# Fitting a helical minibinder to a Streptomyces SH3 domain-containing protein

This site on a Streptomyces SH3 domain-containing protein mixes aromatic rings with charged arginines and a polar loop. A binder has to cover the greasy surfaces without stranding the polar groups beside them. Here a 64-residue minibinder approaches the site with two helices.

Target sequence: MRNVLRATVVAGATLALGGMTLAGTAQAATAGFFLGDGVNIRSCAYTSCTVVGQGQRLQTFNVDCWTDGTSVSGSTVWVRGRNAATGVYGYASAVYVNSSGNGTPGSGDRWRYYAPHC

Starting binder: QQKQLTPEQRREQDRLLRELHEEKERAVARVFAAGGPDAHEQVRAIARESGAKMVALINAFNAQ

The predicted pose of the binder on its target:
């Protein structure tokens, strides 16, 4: 396991506070890609939220977590991430981010397993 | 995609992405079948590895 520590009142070993975990714990992102052009990336996981950017087909979206939001095409699953091509960070409906392979829009539900919950 | 591909290149890219997806799904199915306490972490690791392969594949086509 990589990433941060548990505190122990411990004794001894001067608390290993620094040794093992290095500079901060970083959550691993899971790379996905947009399945179509013009996918809105929004400030939150609802279709009422401000659009902060877009993804285009096959641009990489580096997903750090999933959450529920507005239902799109029958799925409430949204993913938060960064568009590697533009740097835009925000939420996109998971139905438009690869979870089924071959480029066909899917349900998006697999992102509940591919990334941690936000 | 960031580069215009010929129809043949697009079909080949799609085929290879589909093969990677199928490989991912088989690995994920094995984890679910085993049902251990680490299943979620194992699936996330598989997804990260597969995602990296898919990105590399997409980038390789853009470099042609």
């Amino acid at each position: 396991m990589r990433n941060v520590l548990r505190a122990t009142v411990v004794a001894g070993a001067t608390l290993a506070l620094g040794g093992m975990t290095l500079a901060g714990t970083a959550q691993a992102a899971t790379a996905g890609f947009f399945l179509g052009d013009g996918v809105n990336i929004r400030s939150c996981a609802y279709t009422s939220c401000t659009v902060v950017g877009q993804g285009q087909r096959l641009q990489t979206f580096n997903v750090d977590c999933w959450t529920d939001g507005t239902s799109v095409s029958g799925s409430t699953v949204w993913v938060r991430g960064r568009n590697a091509a533009t740097g835009v960070y925000g939420y996109a409906s998971a139905v438009y981010v690869n979870s089924s392979g071959n480029g066909t829009p899917g349900s998006g539900d697999r992102w509940r397993y591919y990334a941690p919950h936000c | 995609q960031q580069k215009q591909l010929t129809p043949e290149q697009r079909r080949e890219q799609d085929r290879l992405l589909r093969e990677l997806h199928e490989e991912k799904e088989r690995a994920v199915a094995r984890v679910f079948a085993a049902g251990g306490p680490d299943a979620h972490e194992q699936v996330r690791a598989i997804a990260r590895e597969s995602g990296a392969k898919m990105v590399a594949l997409i980038n390789a086509f853009n470099a042609q």

All structures and effects on binding are computed, not measured. Each candidate carries mutations in the template, meaning the best binder so far, and these are kept only if the candidate becomes the new template.

## 1. R44F

Problem: What happens when phenylalanine replaces arginine on binder helix 2?

Solution: R44F is predicted to be deleterious. The ring keeps arginine's packing against target Ala115 and Pro116 and adds Tyr113 and Tyr114, so the contacts do not explain the decline.

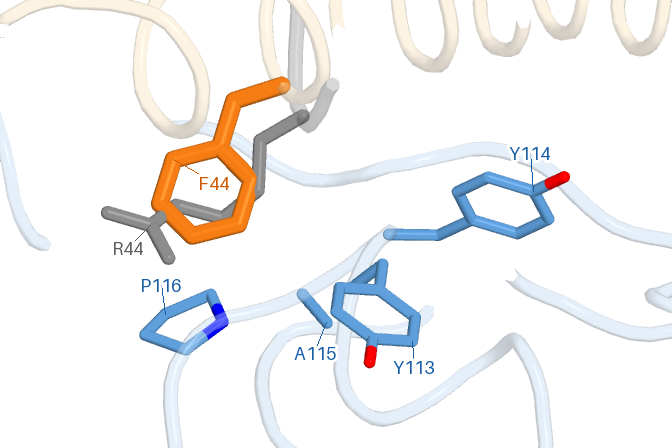
R44F beside target Tyr113 to Pro116, with the old side chain gray, the new one orange and target residues blue. Only one of the repeated predictions is pictured each time, with dashes for its possible hydrogen bonds; some don't hold up in repeat predictions, and the text doesn't count them.

## 2. F32W, I58A

Problem: How does a larger ring on helix 1 combine with a smaller side chain on helix 2?

Solution: With F32W and I58A, computed binding goes down sharply. In the template, Phe32 rests on target Tyr113, and Ile58 on target Phe33 and Leu58. The candidate cannot be placed reliably; crowding or lost hydrophobic cover could be responsible.

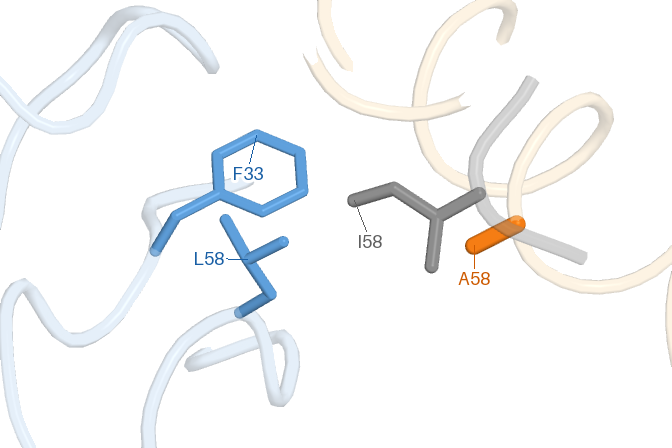
I58A with target Phe33 and Leu58.

## 3. A45R

Problem: What does an added positive charge on helix 2 do?

Solution: A45R is predicted to be roughly neutral and is not kept. Neither side chain makes lasting contact with the target, which probably explains the tolerance.

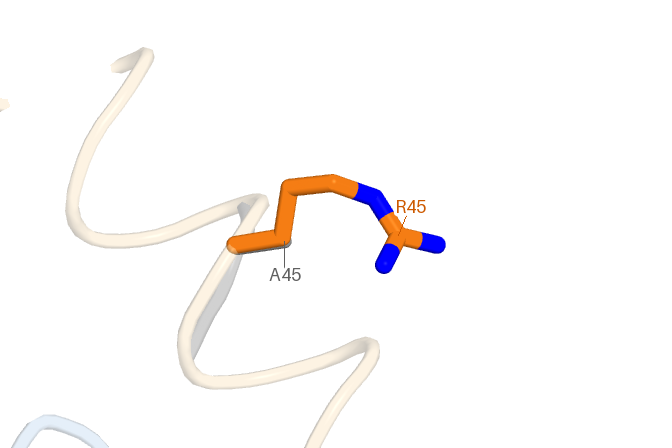
A45R, with no target residue near enough to draw.

## 4. V43F, R44M

Problem: How do neighbouring phenylalanine and methionine fare on helix 2?

Solution: V43F with R44M is expected to reduce affinity greatly. The original valine meets target Tyr113 and Tyr114, and the arginine meets target Ala115 and Pro116. No dependable bound structure emerges. A ring may overfill valine's space, but the two effects are not separated.

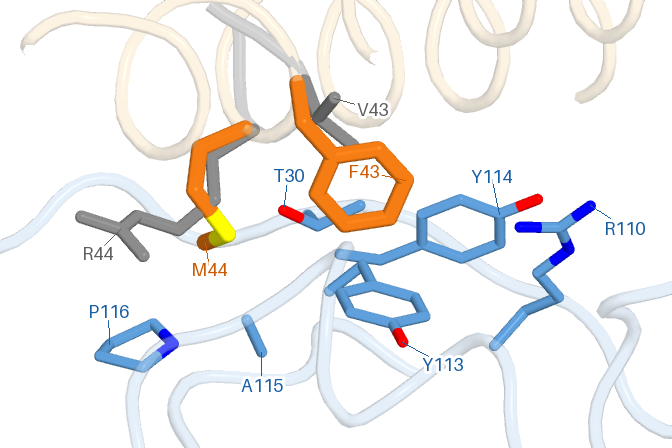
V43F and R44M laid onto the template's pose, near target Arg110 and Tyr113 to Pro116.

## 5. L17Q, M54F

Problem: What follows when one aliphatic side chain turns polar and another aromatic?

Solution: L17Q with M54F gives a poorer predicted binder. Binder residue 17 leaves target Phe33 and hydrogen-bonds to the target's Gly101 backbone. Binder Phe54 keeps target Phe33 and adds Leu58 and Gly101, while binder Val55 and Ile58 lose target Thr60 and Leu58, respectively. The gains apparently cannot offset the disturbed packing.

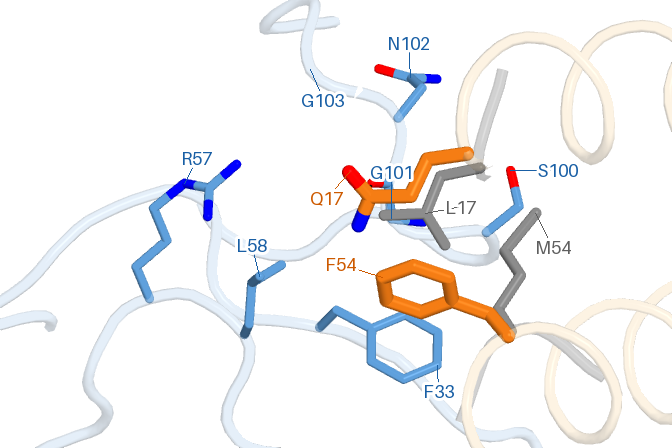
L17Q and M54F near target Phe33, Leu58, Gly101 and Asn102.

## 6. K24I

Problem: What is the effect of trading a flexible lysine for a branched hydrocarbon?

Solution: K24I is predicted to be strongly deleterious. Lysine lies against target Tyr114, whereas isoleucine meets target Ser100, and binder Glu25 loses its hydrogen bond to that tyrosine. A long side chain seems necessary to reach the ring.

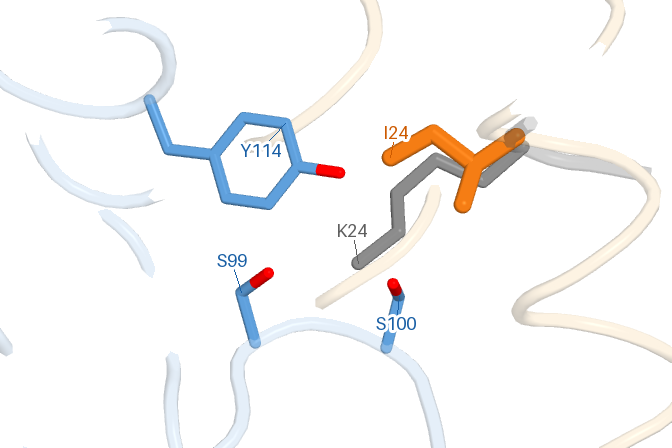
K24I with target Ser99, Ser100 and Tyr114.

## 7. H21D, A39S, V43T

Problem: How do a new carboxylate and two hydroxyls affect the design?

Solution: H21D, A39S and V43T together are expected to enhance affinity, and all enter the template. Binder Asp21 retains histidine's hydrogen bond to the target's Gly101 backbone and adds the Asn102 backbone, giving up packing on Ser100. Binder Thr43 still rests on target Tyr113 and now hydrogen-bonds to its backbone, but leaves Tyr114. Binder residue 39 has no steady contact in either form. This candidate alone cannot apportion the credit.

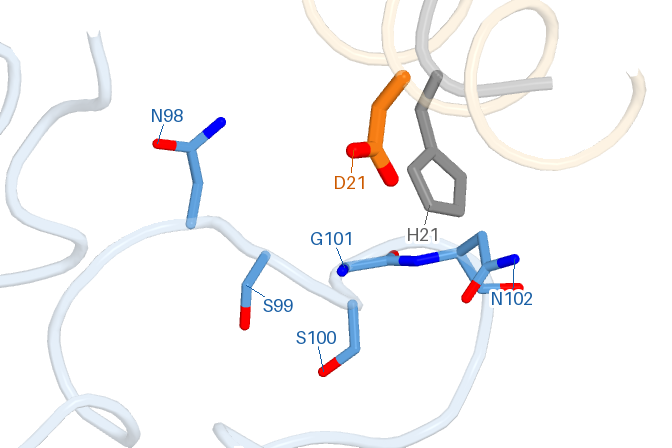
H21D beside target Asn98 to Asn102.

## 8. D14E, E25N, M54F

Problem: What if one acid is lengthened, another becomes an amide, and methionine becomes aromatic?

Solution: D14E, E25N and M54F make a far poorer predicted binder. Salt bridges from binder Asp14 to target Arg57 and binder Glu25 to target Arg110 disappear, as do hydrogen bonds to target Tyr114 and the Tyr113 backbone. Binder residue 54 still covers target Phe33, so the polar losses are the likelier cause.

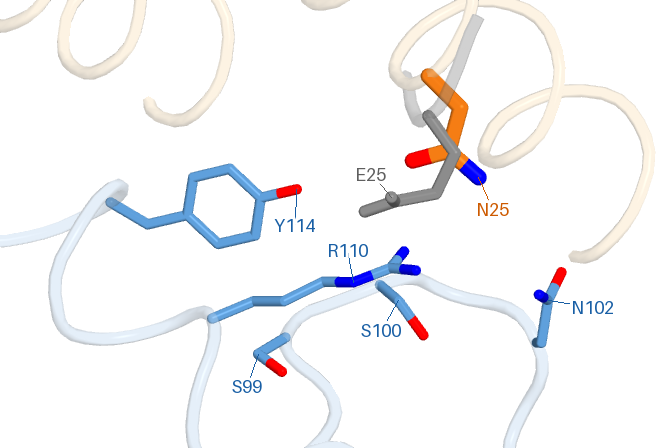
E25N near target Asn102, Arg110 and Tyr114.

## 9. E25D, A47L

Problem: How does a shorter acid pair with a larger hydrophobic residue?

Solution: Computed binding goes down steeply with E25D and A47L. The template's Glu25 bonds to target Arg110 and Tyr114, and its Ala47 sits against that same tyrosine. The candidate's placement is uncertain, so insufficient reach and crowding are only possibilities.

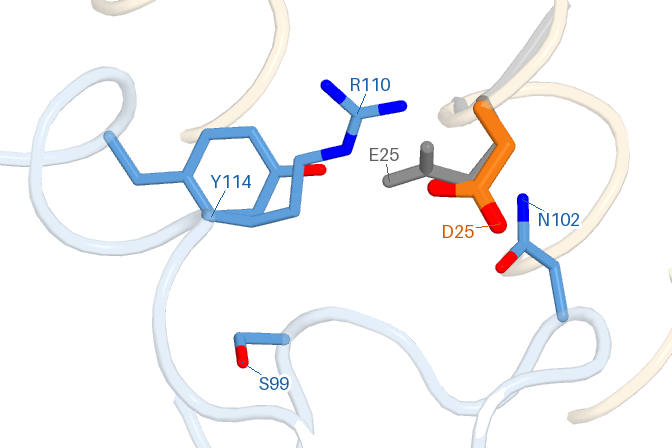
E25D laid onto the template's pose, near target Arg110 and Tyr114.

## 10. F32Y

Problem: What does a hydroxyl on binder Phe32 do?

Solution: F32Y is expected to reduce affinity substantially. Either ring contacts target Tyr113, but binder Thr43 loses its hydrogen bond to that residue's backbone. The hydroxyl may disturb the local fit, and a new contact between binder Gln2 and target Leu58 does not compensate.

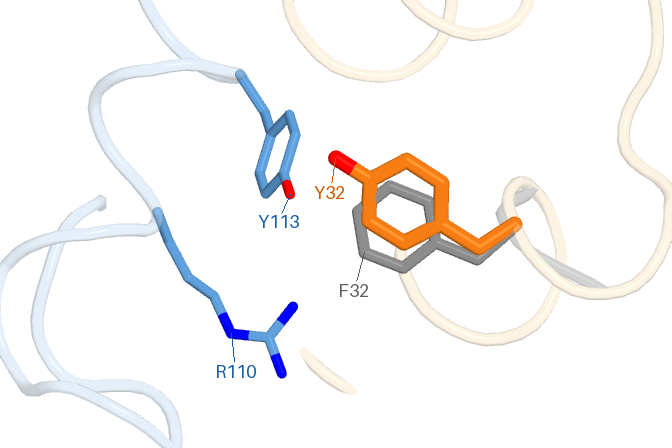
F32Y with target Arg110 and Tyr113.

## 11. D14N, E25A, H40R

Problem: What comes of removing two acids and adding an arginine?

Solution: D14N, E25A and H40R are jointly predicted to be deleterious. The salt bridges to target Arg57 and Arg110 vanish, along with the hydrogen bond to Tyr114. Target Tyr113 also loses binder His40's packing and binder Thr43's hydrogen bond. A more positive binder plausibly suits these arginines less well.

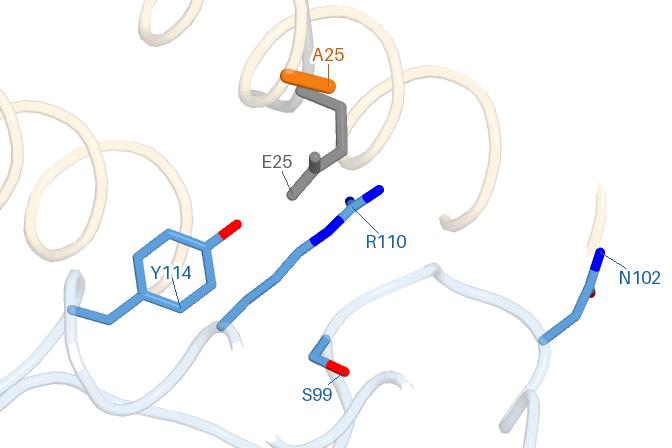
E25A near target Arg110 and Tyr114.

## 12. R44F

Problem: How does phenylalanine at binder position 44 fare in the present template?

Solution: Here R44F is predicted to be beneficial, and it joins the template. Arginine lies along target Tyr114, Ala115 and Pro116, with a backbone hydrogen bond to Tyr113; phenylalanine loses that bond but packs against this whole stretch. Its partners match those in candidate 1, so the reversal presumably reflects the mutations adopted since, perhaps the adjacent binder Thr43.

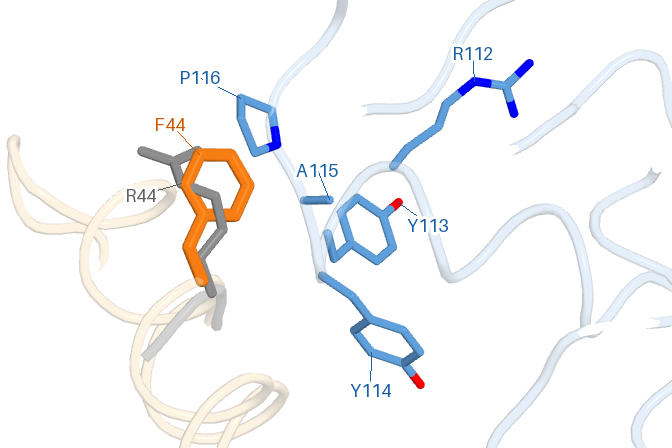
R44F beside target Arg112 to Pro116.

## 13. L17I

Problem: What changes when a leucine on helix 1 becomes its isomer?

Solution: L17I yields a poorer predicted binder. Isoleucine touches target Gly101 instead of Phe33, and binder Val55 loses target Thr60. As in candidate 5, leaving the ring accompanies a decline, suggesting that leucine's shape matters.

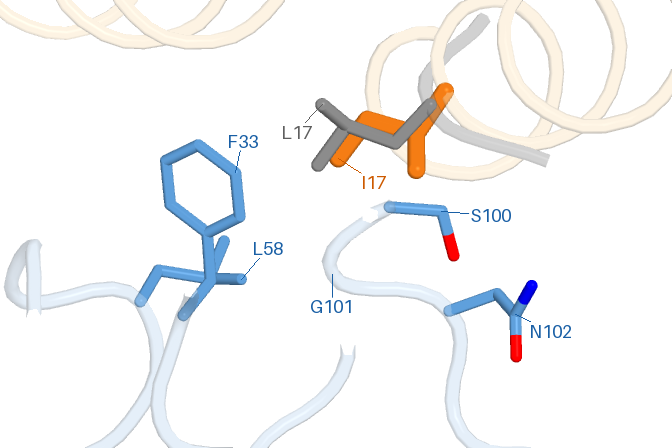
L17I near target Phe33, Leu58 and Gly101.

## 14. T43V

Problem: What happens when binder position 43 returns to valine?

Solution: T43V sends computed binding far down. Valine is similar in size but cannot hydrogen-bond to the target's Tyr113 backbone, and its packing moves to target Tyr114. This isolated change points to the threonine hydroxyl as an anchor.

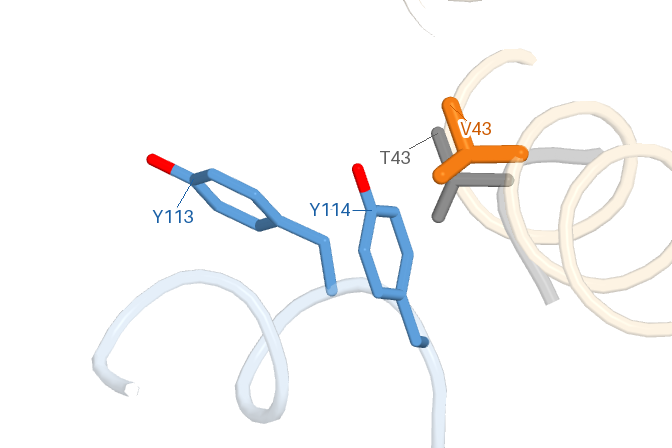
T43V with target Tyr113 and Tyr114.

## 15. D21L

Problem: How does leucine compare with aspartate opposite the target's polar loop?

Solution: D21L is expected to reduce affinity. In this template aspartate only grazes target Ser99, Ser100 and Asn102, while leucine presses against target Asn98, Ser100 and Gly101. Covering polar groups without offering hydrogen bonds may cost more than the packing returns.

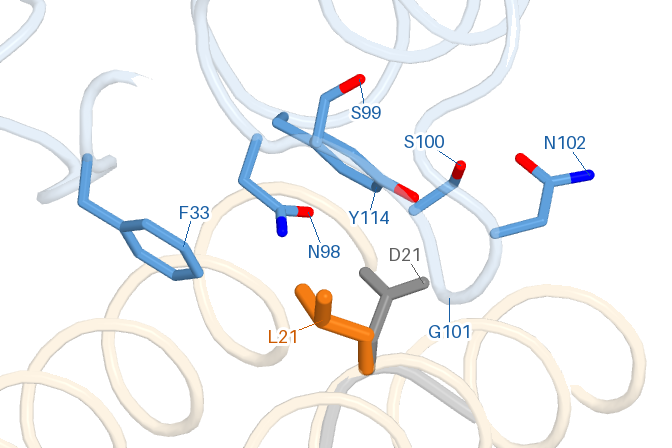
D21L near target Asn98 to Asn102.

## 16. K24R, F32R

Problem: What do two new arginines on helix 1 bring?

Solution: K24R with F32R gives a better predicted binder, which becomes the template. Binder Arg24 preserves lysine's contact with target Tyr114, and binder Arg32 keeps the packing on target Tyr113 while adding a hydrogen bond. Binder Glu25 and Val28 gain packing on target Arg110 and Tyr114, respectively. Arginine can both lie against a ring and donate hydrogen bonds, which may suit tyrosines, though neither mutation is tested alone.

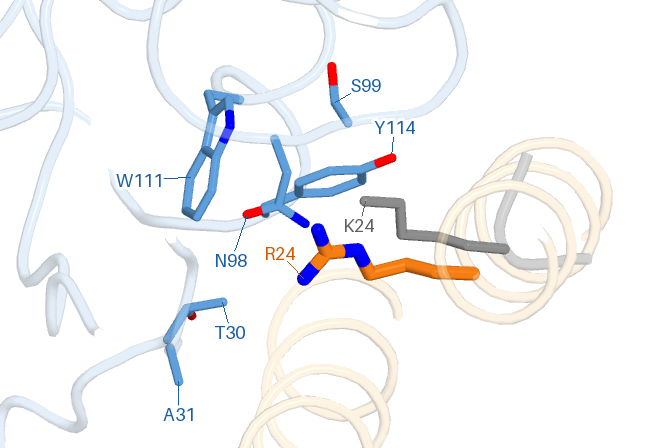
K24R near target Asn98, Ser99, Trp111 and Tyr114.

## 17. H40V

Problem: What results from replacing a histidine on helix 2 with valine?

Solution: H40V is predicted to be deleterious. Histidine leans on target Tyr113; valine makes no lasting contact, probably because it is too short, and the binder shifts position.

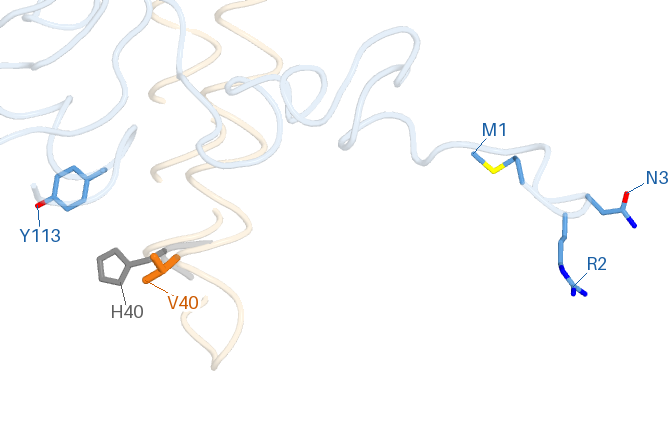
H40V with target Met1, Arg2, Asn3 and Tyr113.

## 18. D21L, F44R

Problem: How does leucine at binder position 21 combine with the original arginine at 44?

Solution: D21L with F44R makes a much poorer predicted binder. Leucine touches target Asn98 but lacks aspartate's hydrogen bond to it. Arginine keeps target Tyr114 and Ala115 but gives up Tyr113 and Pro116. Binder Arg32's hydrogen bond and packing by binder Val28 and His40 also go, suggesting a general loosening around the tyrosines.

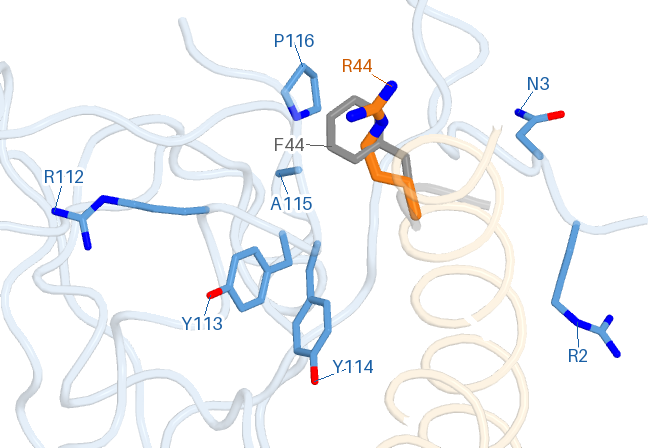
F44R near target Arg112 to Pro116.

## 19. D21E

Problem: What does lengthening the acid at binder position 21 do?

Solution: D21E is predicted to be about neutral, so the template stands. Glutamate keeps the hydrogen bond to target Asn98 and adds Asn102, while binder Arg24 bonds to target Tyr114. Packing lost by binder Glu25, Val28 and His40 may cancel these gains.

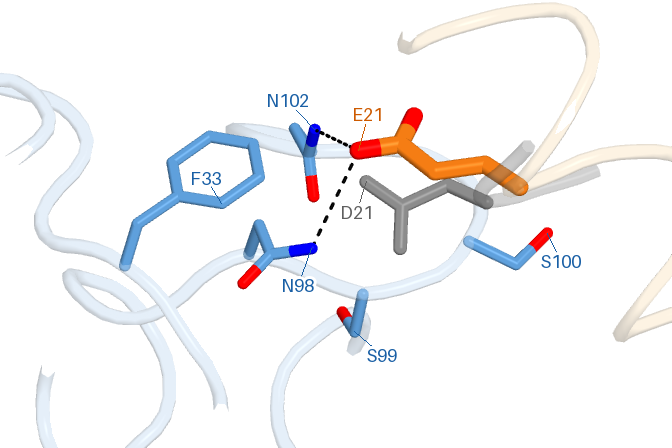
D21E near target Asn98, Ser99, Ser100 and Asn102.

## What this target wants

The best design is candidate 16, a far better predicted binder than the start, with a confidently modelled interface. It carries H21D, K24R, F32R, A39S, V43T and R44F.

Final binder: QQKQLTPEQRREQDRLLRELDEERERAVARVRAAGGPDSHEQTFAIARESGAKMVALINAFNAQ

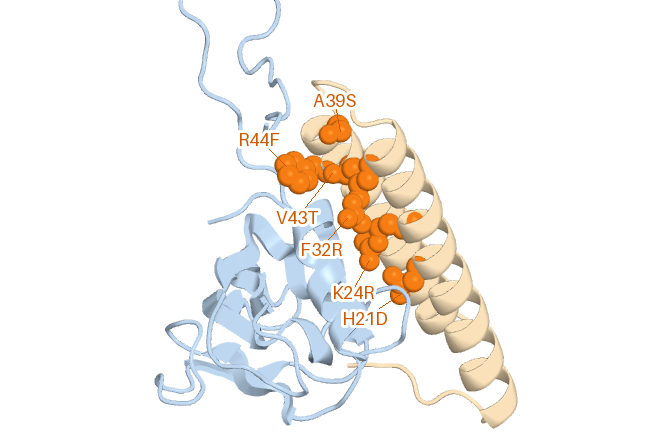
The final complex, with the target pale blue, the binder pale orange and side chains that differ from the start as orange spheres.

The predictions favor surrounding target Tyr113 and Tyr114 with both packing and hydrogen bonds. On the binder, that means threonine at 43, histidine at 40, a long basic residue at 24, and arginine at 32, tested only alongside Arg24. Phenylalanine at 44 helps in the template containing Thr43, but not in the starting design.

Elsewhere they favor keeping binder Asp14 and Glu25 opposite target Arg57 and Arg110, although these acids are only changed alongside other residues. Either acid suits binder position 21 at the polar loop, while binder Leu17, Met54 and Ile58 provide hydrophobic cover for target Phe33.

The predictions disfavor binder isoleucine at 17 or 24, leucine at 21, tyrosine at 32, and valine at 40 or 43. Extra bulk at 43 or 47 is suspect too, though only from combined mutations. Added contact alone is an unreliable guide to computed binding.